The target was a bacterial four helix bundle protein.

Target sequence: MVVKSFEDLNVWQRARELINRIYTVTKNTKFSYDRGLTDQIRRAAVSIMSNISEGFERGSNVEFIQFLYIAKASCGEVRCQLIIAFDQGYIDEKDFIEIKEMTMKVSGMIGNLIAYLRKSKLKGTKFKKANKKSIKEELDEILEKYTSKKH

Starting binder sequence: DETPKERARYLLGAAWPALDRKGGDAELERVLDAAGEELREAGDRPPRRRLRRLLDAFAVAARVLREDEEFAEIARREMSYLRRAAERAPD

Backbone model:
Amino acid sequence: MVVKSFEDLNVWQRARELINRIYTVTKNTKFSYDRGLTDQIRRAAVSIMSNISEGFERGSNVEFIQFLYIAKASCGEVRCQLIIAFDQGYIDEKDFIEIKEMTMKVSGMIGNLIAYLRKSKLKGTKFKKANKKSIKEELDEILEKYTSKKH
Amino acid sequence: DETPKERARYLLGAAWPALDRKGGDAELERVLDAAGEELREAGDRPPRRRLRRLLDAFAVAARVLREDEEFAEIARREMSYLRRAAERAPD
Repeated sequence: MVVKSFEDLNVWQRARELINRIYTVTKNTKFSYDRGLTDQIRRAAVSIMSNISEGFERGSNVEFIQFLYIAKASCGEVRCQLIIAFDQGYIDEKDFIEIKEMTMKVSGMIGNLIAYLRKSKLKGTKFKKANKKSIKEELDEILEKYTSKKH
Repeated sequence: DETPKERARYLLGAAWPALDRKGGDAELERVLDAAGEELREAGDRPPRRRLRRLLDAFAVAARVLREDEEFAEIARREMSYLRRAAERAPD
């Protein structure tokens, strides 16, 4: 089986879970009154997921790595902002520990993926084209390109 | 010149994409999560017992992901290195 979409990546799925948890805790009454911090942490969290997705859609390991570093930096922002939220009493200790651990796991997975991509012999579209593409998919792409030029 | 930690990170980083290509495996996901924790806590030259726990996790990954030719080759090379590193490591 090939990885057809960034939705199939475990790192992306874990980032999605983290973002959902951040949106849940930022709806807490105390937290939501701090509109500045709420906006900042939501933007940083979304950036994690968005950069993994954009990097996956790029055509080379070098480009994917660049976006993964940005995603990893955003994990650092989220961790910092979680500490701030905890110090202000917006989230309880249980939620703080749990969400901080989720953030560190995603950051670690991104770091491990970067290490792999730096040494990987895979070229081009990583999880789509380095594995296997069906003959039908290849033919459809050729026909799509040819048909489009007629119009 | 790469450290044992760097080699373990590479092998772990190869395991996740291979698992994604396989379509998942809940037990291996838990094993890889635990390996990630071990690696995050490790210094550049982990002690013998930490390298052994990482090798145990990678052995599970090698058995589950053996049909993935890229991963199997990486695992064979990196586990051989890590086994030798564990033999030389203190404690």

Every structure and binding outcome described here was predicted by computation, and none was measured.

The first candidate changed A to W at position 14 of the binder, and its predicted effect was to reduce binding greatly. In the starting design, which served as the parent, this helix 1 alanine rested against target Y116. With tryptophan, the binder could not be placed reliably on the target. A likely explanation is that a space suited to a methyl group could not accept a bulky double ring.

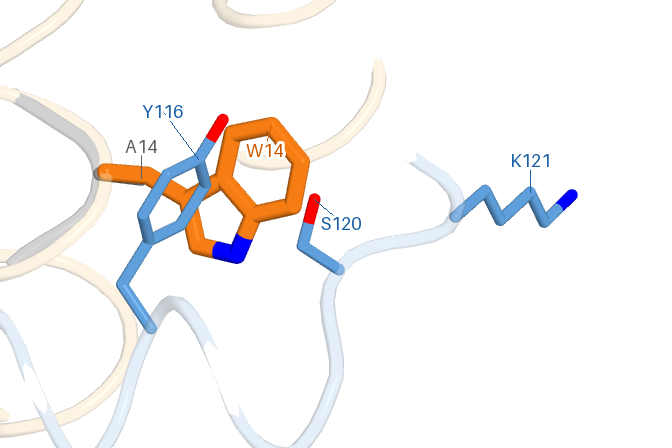
A to W at position 14, laid onto the parent's pose, with the old side chain gray, the new one orange and target Y116, S120 and K121 blue. Dashes in these pictures mark polar contacts in a single prediction; the text goes by what most predictions agree on, which may be fewer bonds.

With R to Q at position 9, the target was predicted to be engaged about as well as by the parent. The helix 1 arginine had lain against target N112 and A115, which the shorter glutamine only grazed. Neither close packing nor positive charge seemed essential here, but the substitution offered no advantage and was not kept.

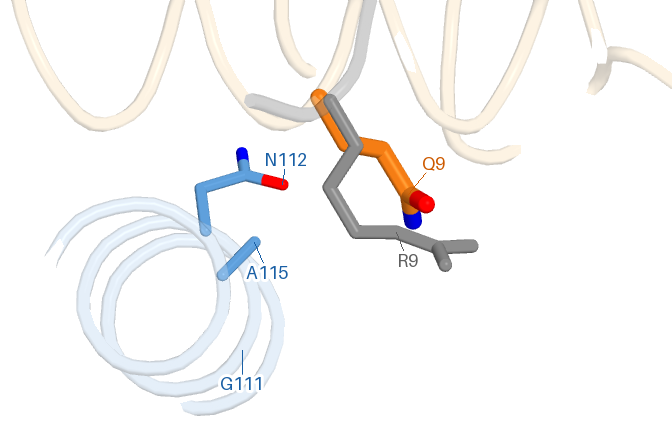
R to Q at position 9, beside target G111, N112 and A115.

Substituting E to A at position 29, in helix 2, seemed to hurt predicted binding. The glutamate had made glancing contact with target N10 and R14, and alanine kept only a slight touch on R14. Opposite charges attract even without close packing, so the loss may have come from removing an acid near that arginine.

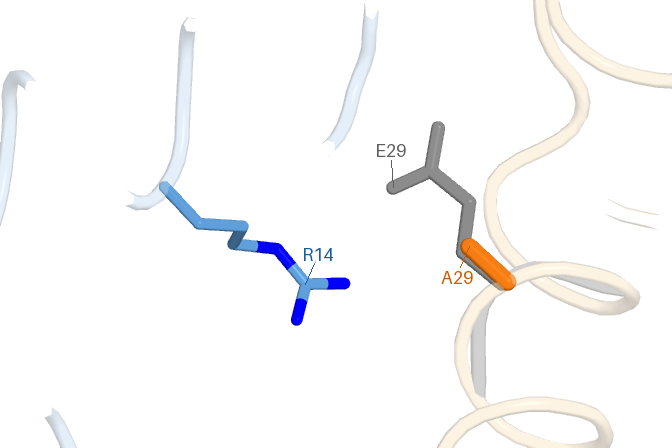
E to A at position 29 near target R14, with the parent laid onto the candidate's pose.

Predicted affinity stayed about the same for D to I at position 20, in helix 1. Aspartate had packed against target L9 and hydrogen bonded to both the backbone and the side chain of N10. Isoleucine gave up those bonds and lay against target V3, D8 and L9, while binder R40 gained contact with target M104. Added packing apparently offset the lost polar bonds, and the parent was retained.

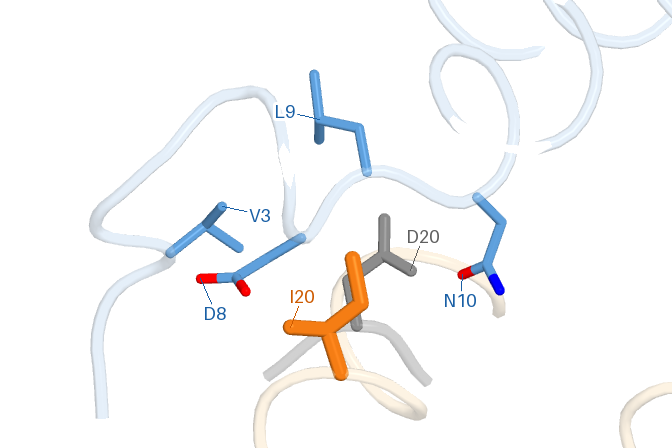
D to I at position 20, among target V3, D8, L9 and N10.

The predicted effect of R to Q at position 21 was to improve binding. This helix 1 arginine had only brushed target M1, V2, V3 and Y116. Glutamine settled against V2 and V3 and hydrogen bonded to the backbone of target K126. Elsewhere, binder D68 and E70 formed salt bridges with K126, and binder R40 met target M104. A shorter, neutral amide probably fitted better and spared the lysine a positive neighbour. This candidate became the parent.

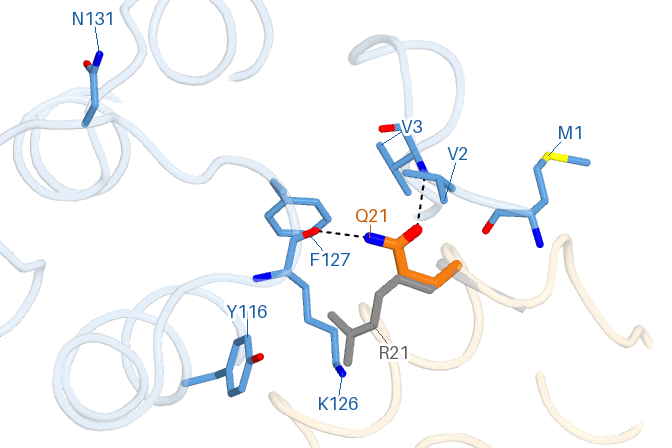
R to Q at position 21, with target M1, V2, V3, Y116 and K126.

With E to Q at position 2, the modelled binder engaged the target far worse than the parent did. The glutamate, in a loop at the start of the chain, had formed a salt bridge with target K119. Glutamine still reached the lysine, but through a hydrogen bond. Because the two side chains are nearly the same size, the comparison pointed to negative charge as the valuable feature.

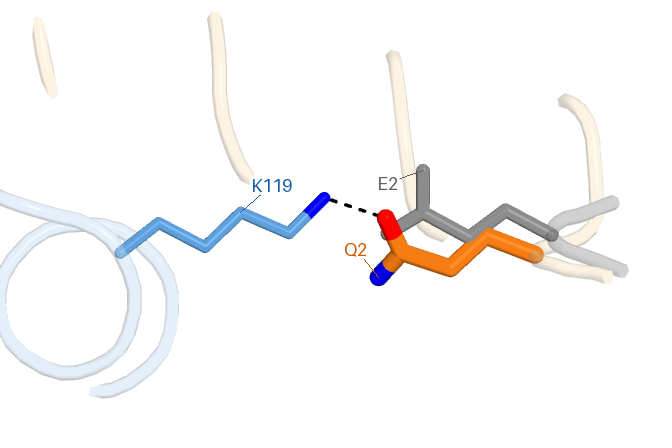
E to Q at position 2, beside target K119.

Changing R to A at position 76, in helix 4, seemed not to matter for predicted binding. The arginine had no consistent partner on the target, whereas alanine was modelled against target E138. A methyl group beside a charged side chain presumably contributed little, and the substitution was not carried forward.

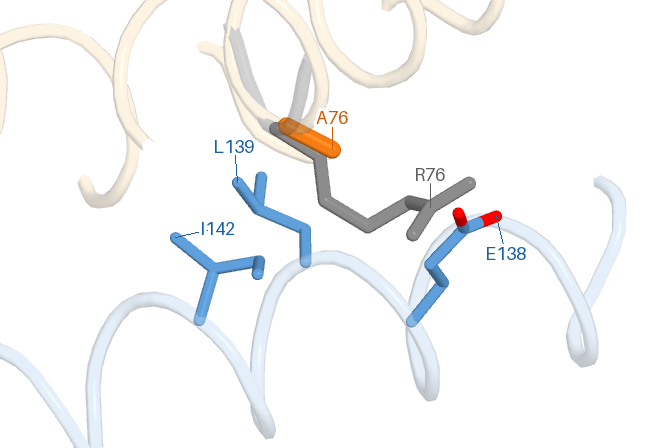
R to A at position 76 near target E138, L139 and I142, with the parent laid onto the candidate's pose.

Predicted affinity fell sharply for Y to D at position 10. In the parent, this helix 1 tyrosine lay against target Y116 and K119, but the candidate had no dependable bound arrangement. Although aspartate might in principle attract the lysine, it is short and costly to remove from water, and it probably could not replace the broad packing surface of a ring.

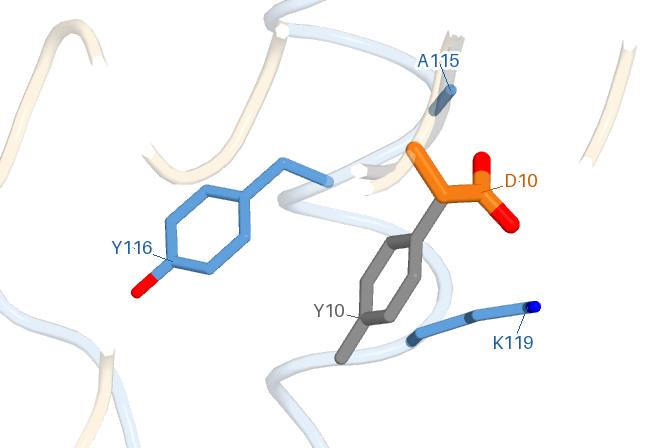
Y to D at position 10, laid onto the parent's pose beside target A115, Y116 and K119.

The computed effect of I to E at position 74, in helix 4, was a large reduction in binding. Both side chains made only marginal contact with target Y116, and the differences appeared elsewhere. Binder E70 lost its hydrogen bond and packing with Y116, and binder R40 lost contact with target M104. A new negative charge one helical turn from E70 may have displaced that glutamate, or the isoleucine may have supported the binder's own fold.

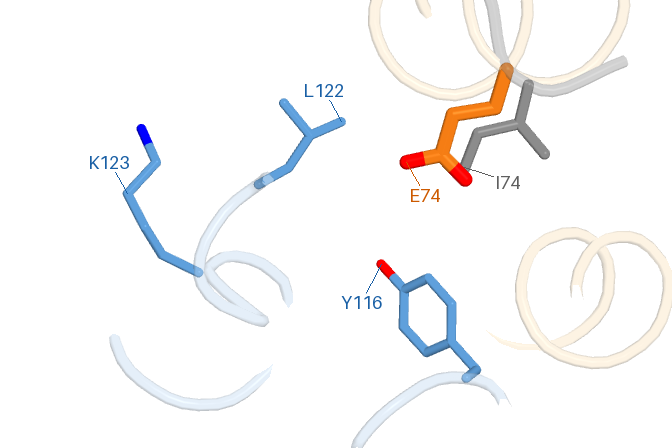
I to E at position 74, near target Y116, L122 and K123.

With E to Q at position 70, also in helix 4, predicted engagement was much poorer than with the parent. Glutamate had packed against target Y116, hydrogen bonded to it and formed a salt bridge with target K126. Glutamine left Y116, lay against target L122 and K126, and hydrogen bonded to the lysine. The carboxylate appeared to hold the tyrosine and lysine in a way that a neutral amide could not.

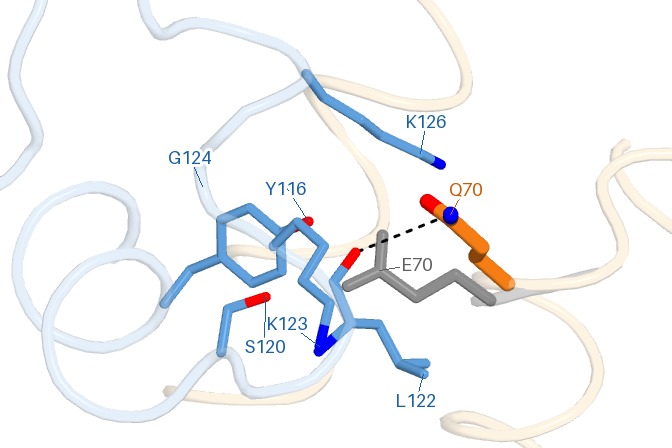
E to Q at position 70, with target Y116, L122 and K126 among the surrounding residues.

The substitution Y to S at position 10 seemed to hurt modelled binding severely. Serine kept contact with target K119 but lost the tyrosine's packing against target Y116. Together with the aspartate candidate, this suggested that a small polar side chain, even one bearing a hydroxyl, could not stand in for the aromatic ring.

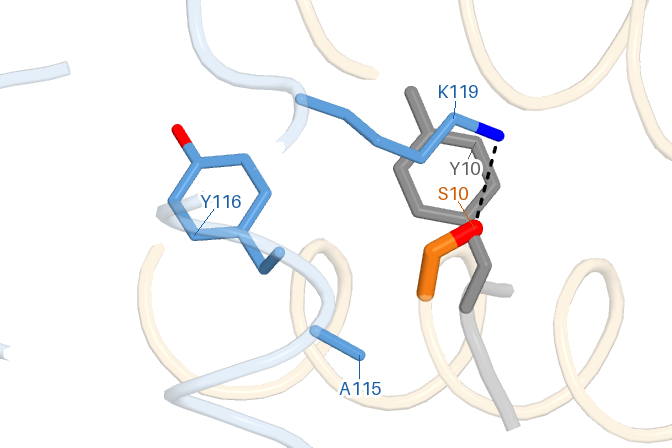
Y to S at position 10, beside target A115, Y116 and K119.

Predicted affinity dropped steeply for A to I at position 18, in helix 1. Alanine had scarcely reached target K126, whereas isoleucine packed against it. Binder D20 gained packing with target D8 and N10, and binder Q21 gained a hydrogen bond to the backbone of target M1, while binder E70 stopped packing against target Y116. These contacts did not explain so large a loss, though the branched side chain may have crowded the site or suited the helix less well.

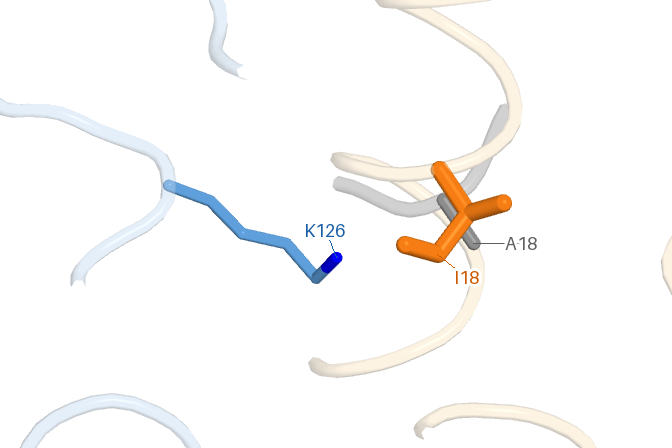
A to I at position 18, beside target K126.

The modelled effect of P to F at position 17 was to improve binding. Proline, in helix 1, had rested against target Y116 and F127, and phenylalanine kept both partners while also reaching target K126. The larger ring probably covered the aromatic residues and the lysine's hydrocarbon chain more fully, and removing proline may also have steadied the helix. The gain came although binder D68 lost its salt bridge with K126 and binder E70 lost its packing against Y116. This candidate, which also carried Q21, became the parent.

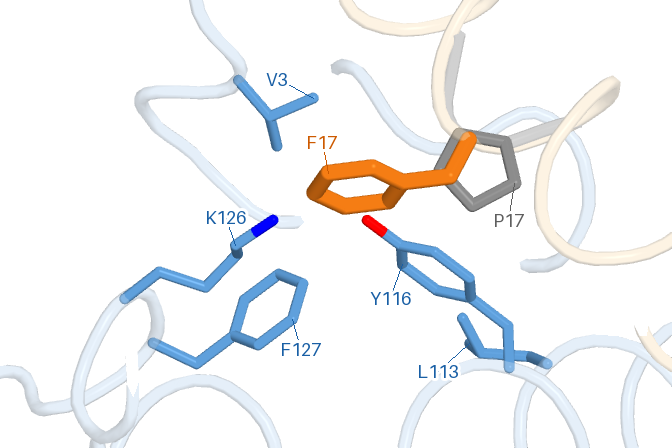
P to F at position 17, among target V3, L113, Y116, K126 and F127.

With Y to R at position 10, the target was predicted to be engaged worse than by the parent. Arginine lay against target A115 and K119 but lacked the tyrosine's contact with Y116, and the binder shifted. Binder E2 lost its salt bridge with K119, and binder F17 left target K126. Binder R7 moved away from the like charge of K119, and binder R52, L55 and D56 met target Y146, but these changes evidently did not compensate. A long, positive side chain seemed another poor replacement for the ring.

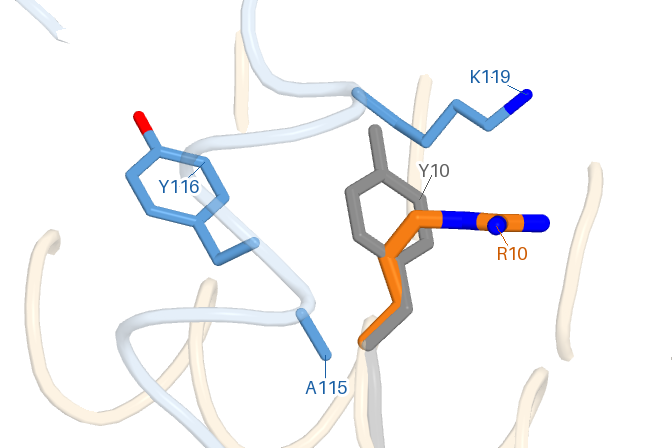
Y to R at position 10 near target A115, Y116 and K119, with the parent laid onto the candidate's pose.

Changing R to P at position 40 appeared to do great harm to predicted binding. In the parent, this helix 2 arginine formed a salt bridge with target E101 and leaned against M104. No trustworthy placement emerged for the candidate. Proline has neither the charge nor the reach of arginine and cannot donate a backbone hydrogen bond, so lost contacts, a distorted helix or both could have been responsible.

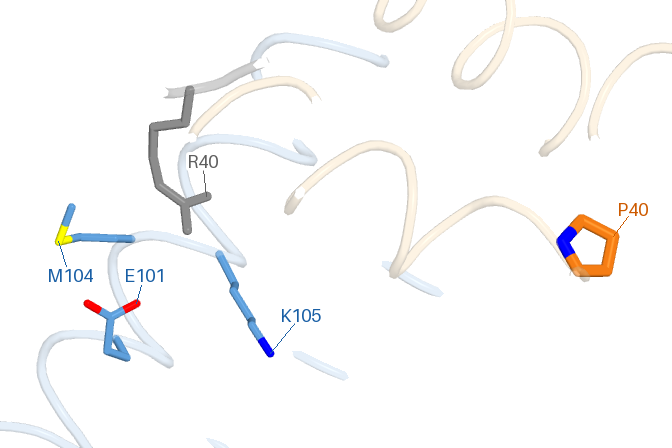
R to P at position 40, laid onto the parent's pose beside target E101, M104 and K105.

Predicted affinity went far down for D to S at position 33, in helix 2. Aspartate had formed a salt bridge with target R14, whereas serine found no lasting partner. The binder shifted, so that its W16 left target N10 and M109, and its F17 exchanged target K126 for L9 and L113. The salt bridge therefore seemed to help position the whole binder, including helix 1.

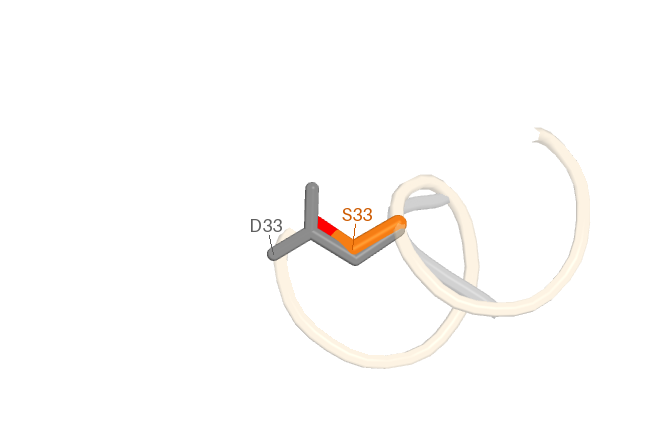
D to S at position 33, with the parent laid onto the candidate's pose and no target residue close enough to be drawn.

The best design overall combined R to Q at position 21 with P to F at position 17. It was predicted to bind far better than the starting design, and its interface was modelled with confidence.

Final binder sequence: DETPKERARYLLGAAWFALDQKGGDAELERVLDAAGEELREAGDRPPRRRLRRLLDAFAVAARVLREDEEFAEIARREMSYLRRAAERAPD

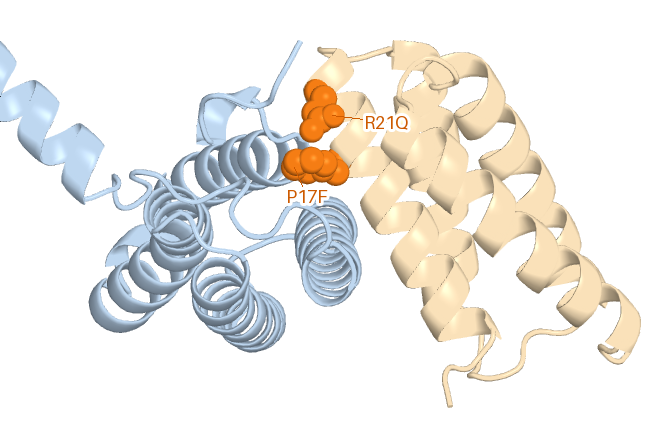
The whole final complex, with the target pale blue, the binder pale orange and the side chains that differ from the start as orange spheres.

For this target, the predictions favor a binder whose helix 1 fits closely around target Y116, with aromatic side chains at positions 10 and 17 and small alanines at positions 14 and 18. They favor neutral glutamine over arginine at position 21, within reach of target V2, V3 and the backbone of K126. Binder L12 and W16 also packed against the target, although no substitution tested them.

Around this patch, the predictions favor complementary charges: binder E2 with target K119, binder E70 with target K126, binder E29 and D33 with target R14, and binder R40 with target E101. All formed salt bridges in the final model, where E70 also hydrogen bonded to target Y116. Binder positions 9, 20 and 76 tolerated the substitutions tried. The changes to avoid, according to the predictions, are neutralizing those paired acids, replacing the ring at position 10 with a small or charged side chain, adding bulk at 14 or 18, putting an acid at 74 and introducing proline at 40.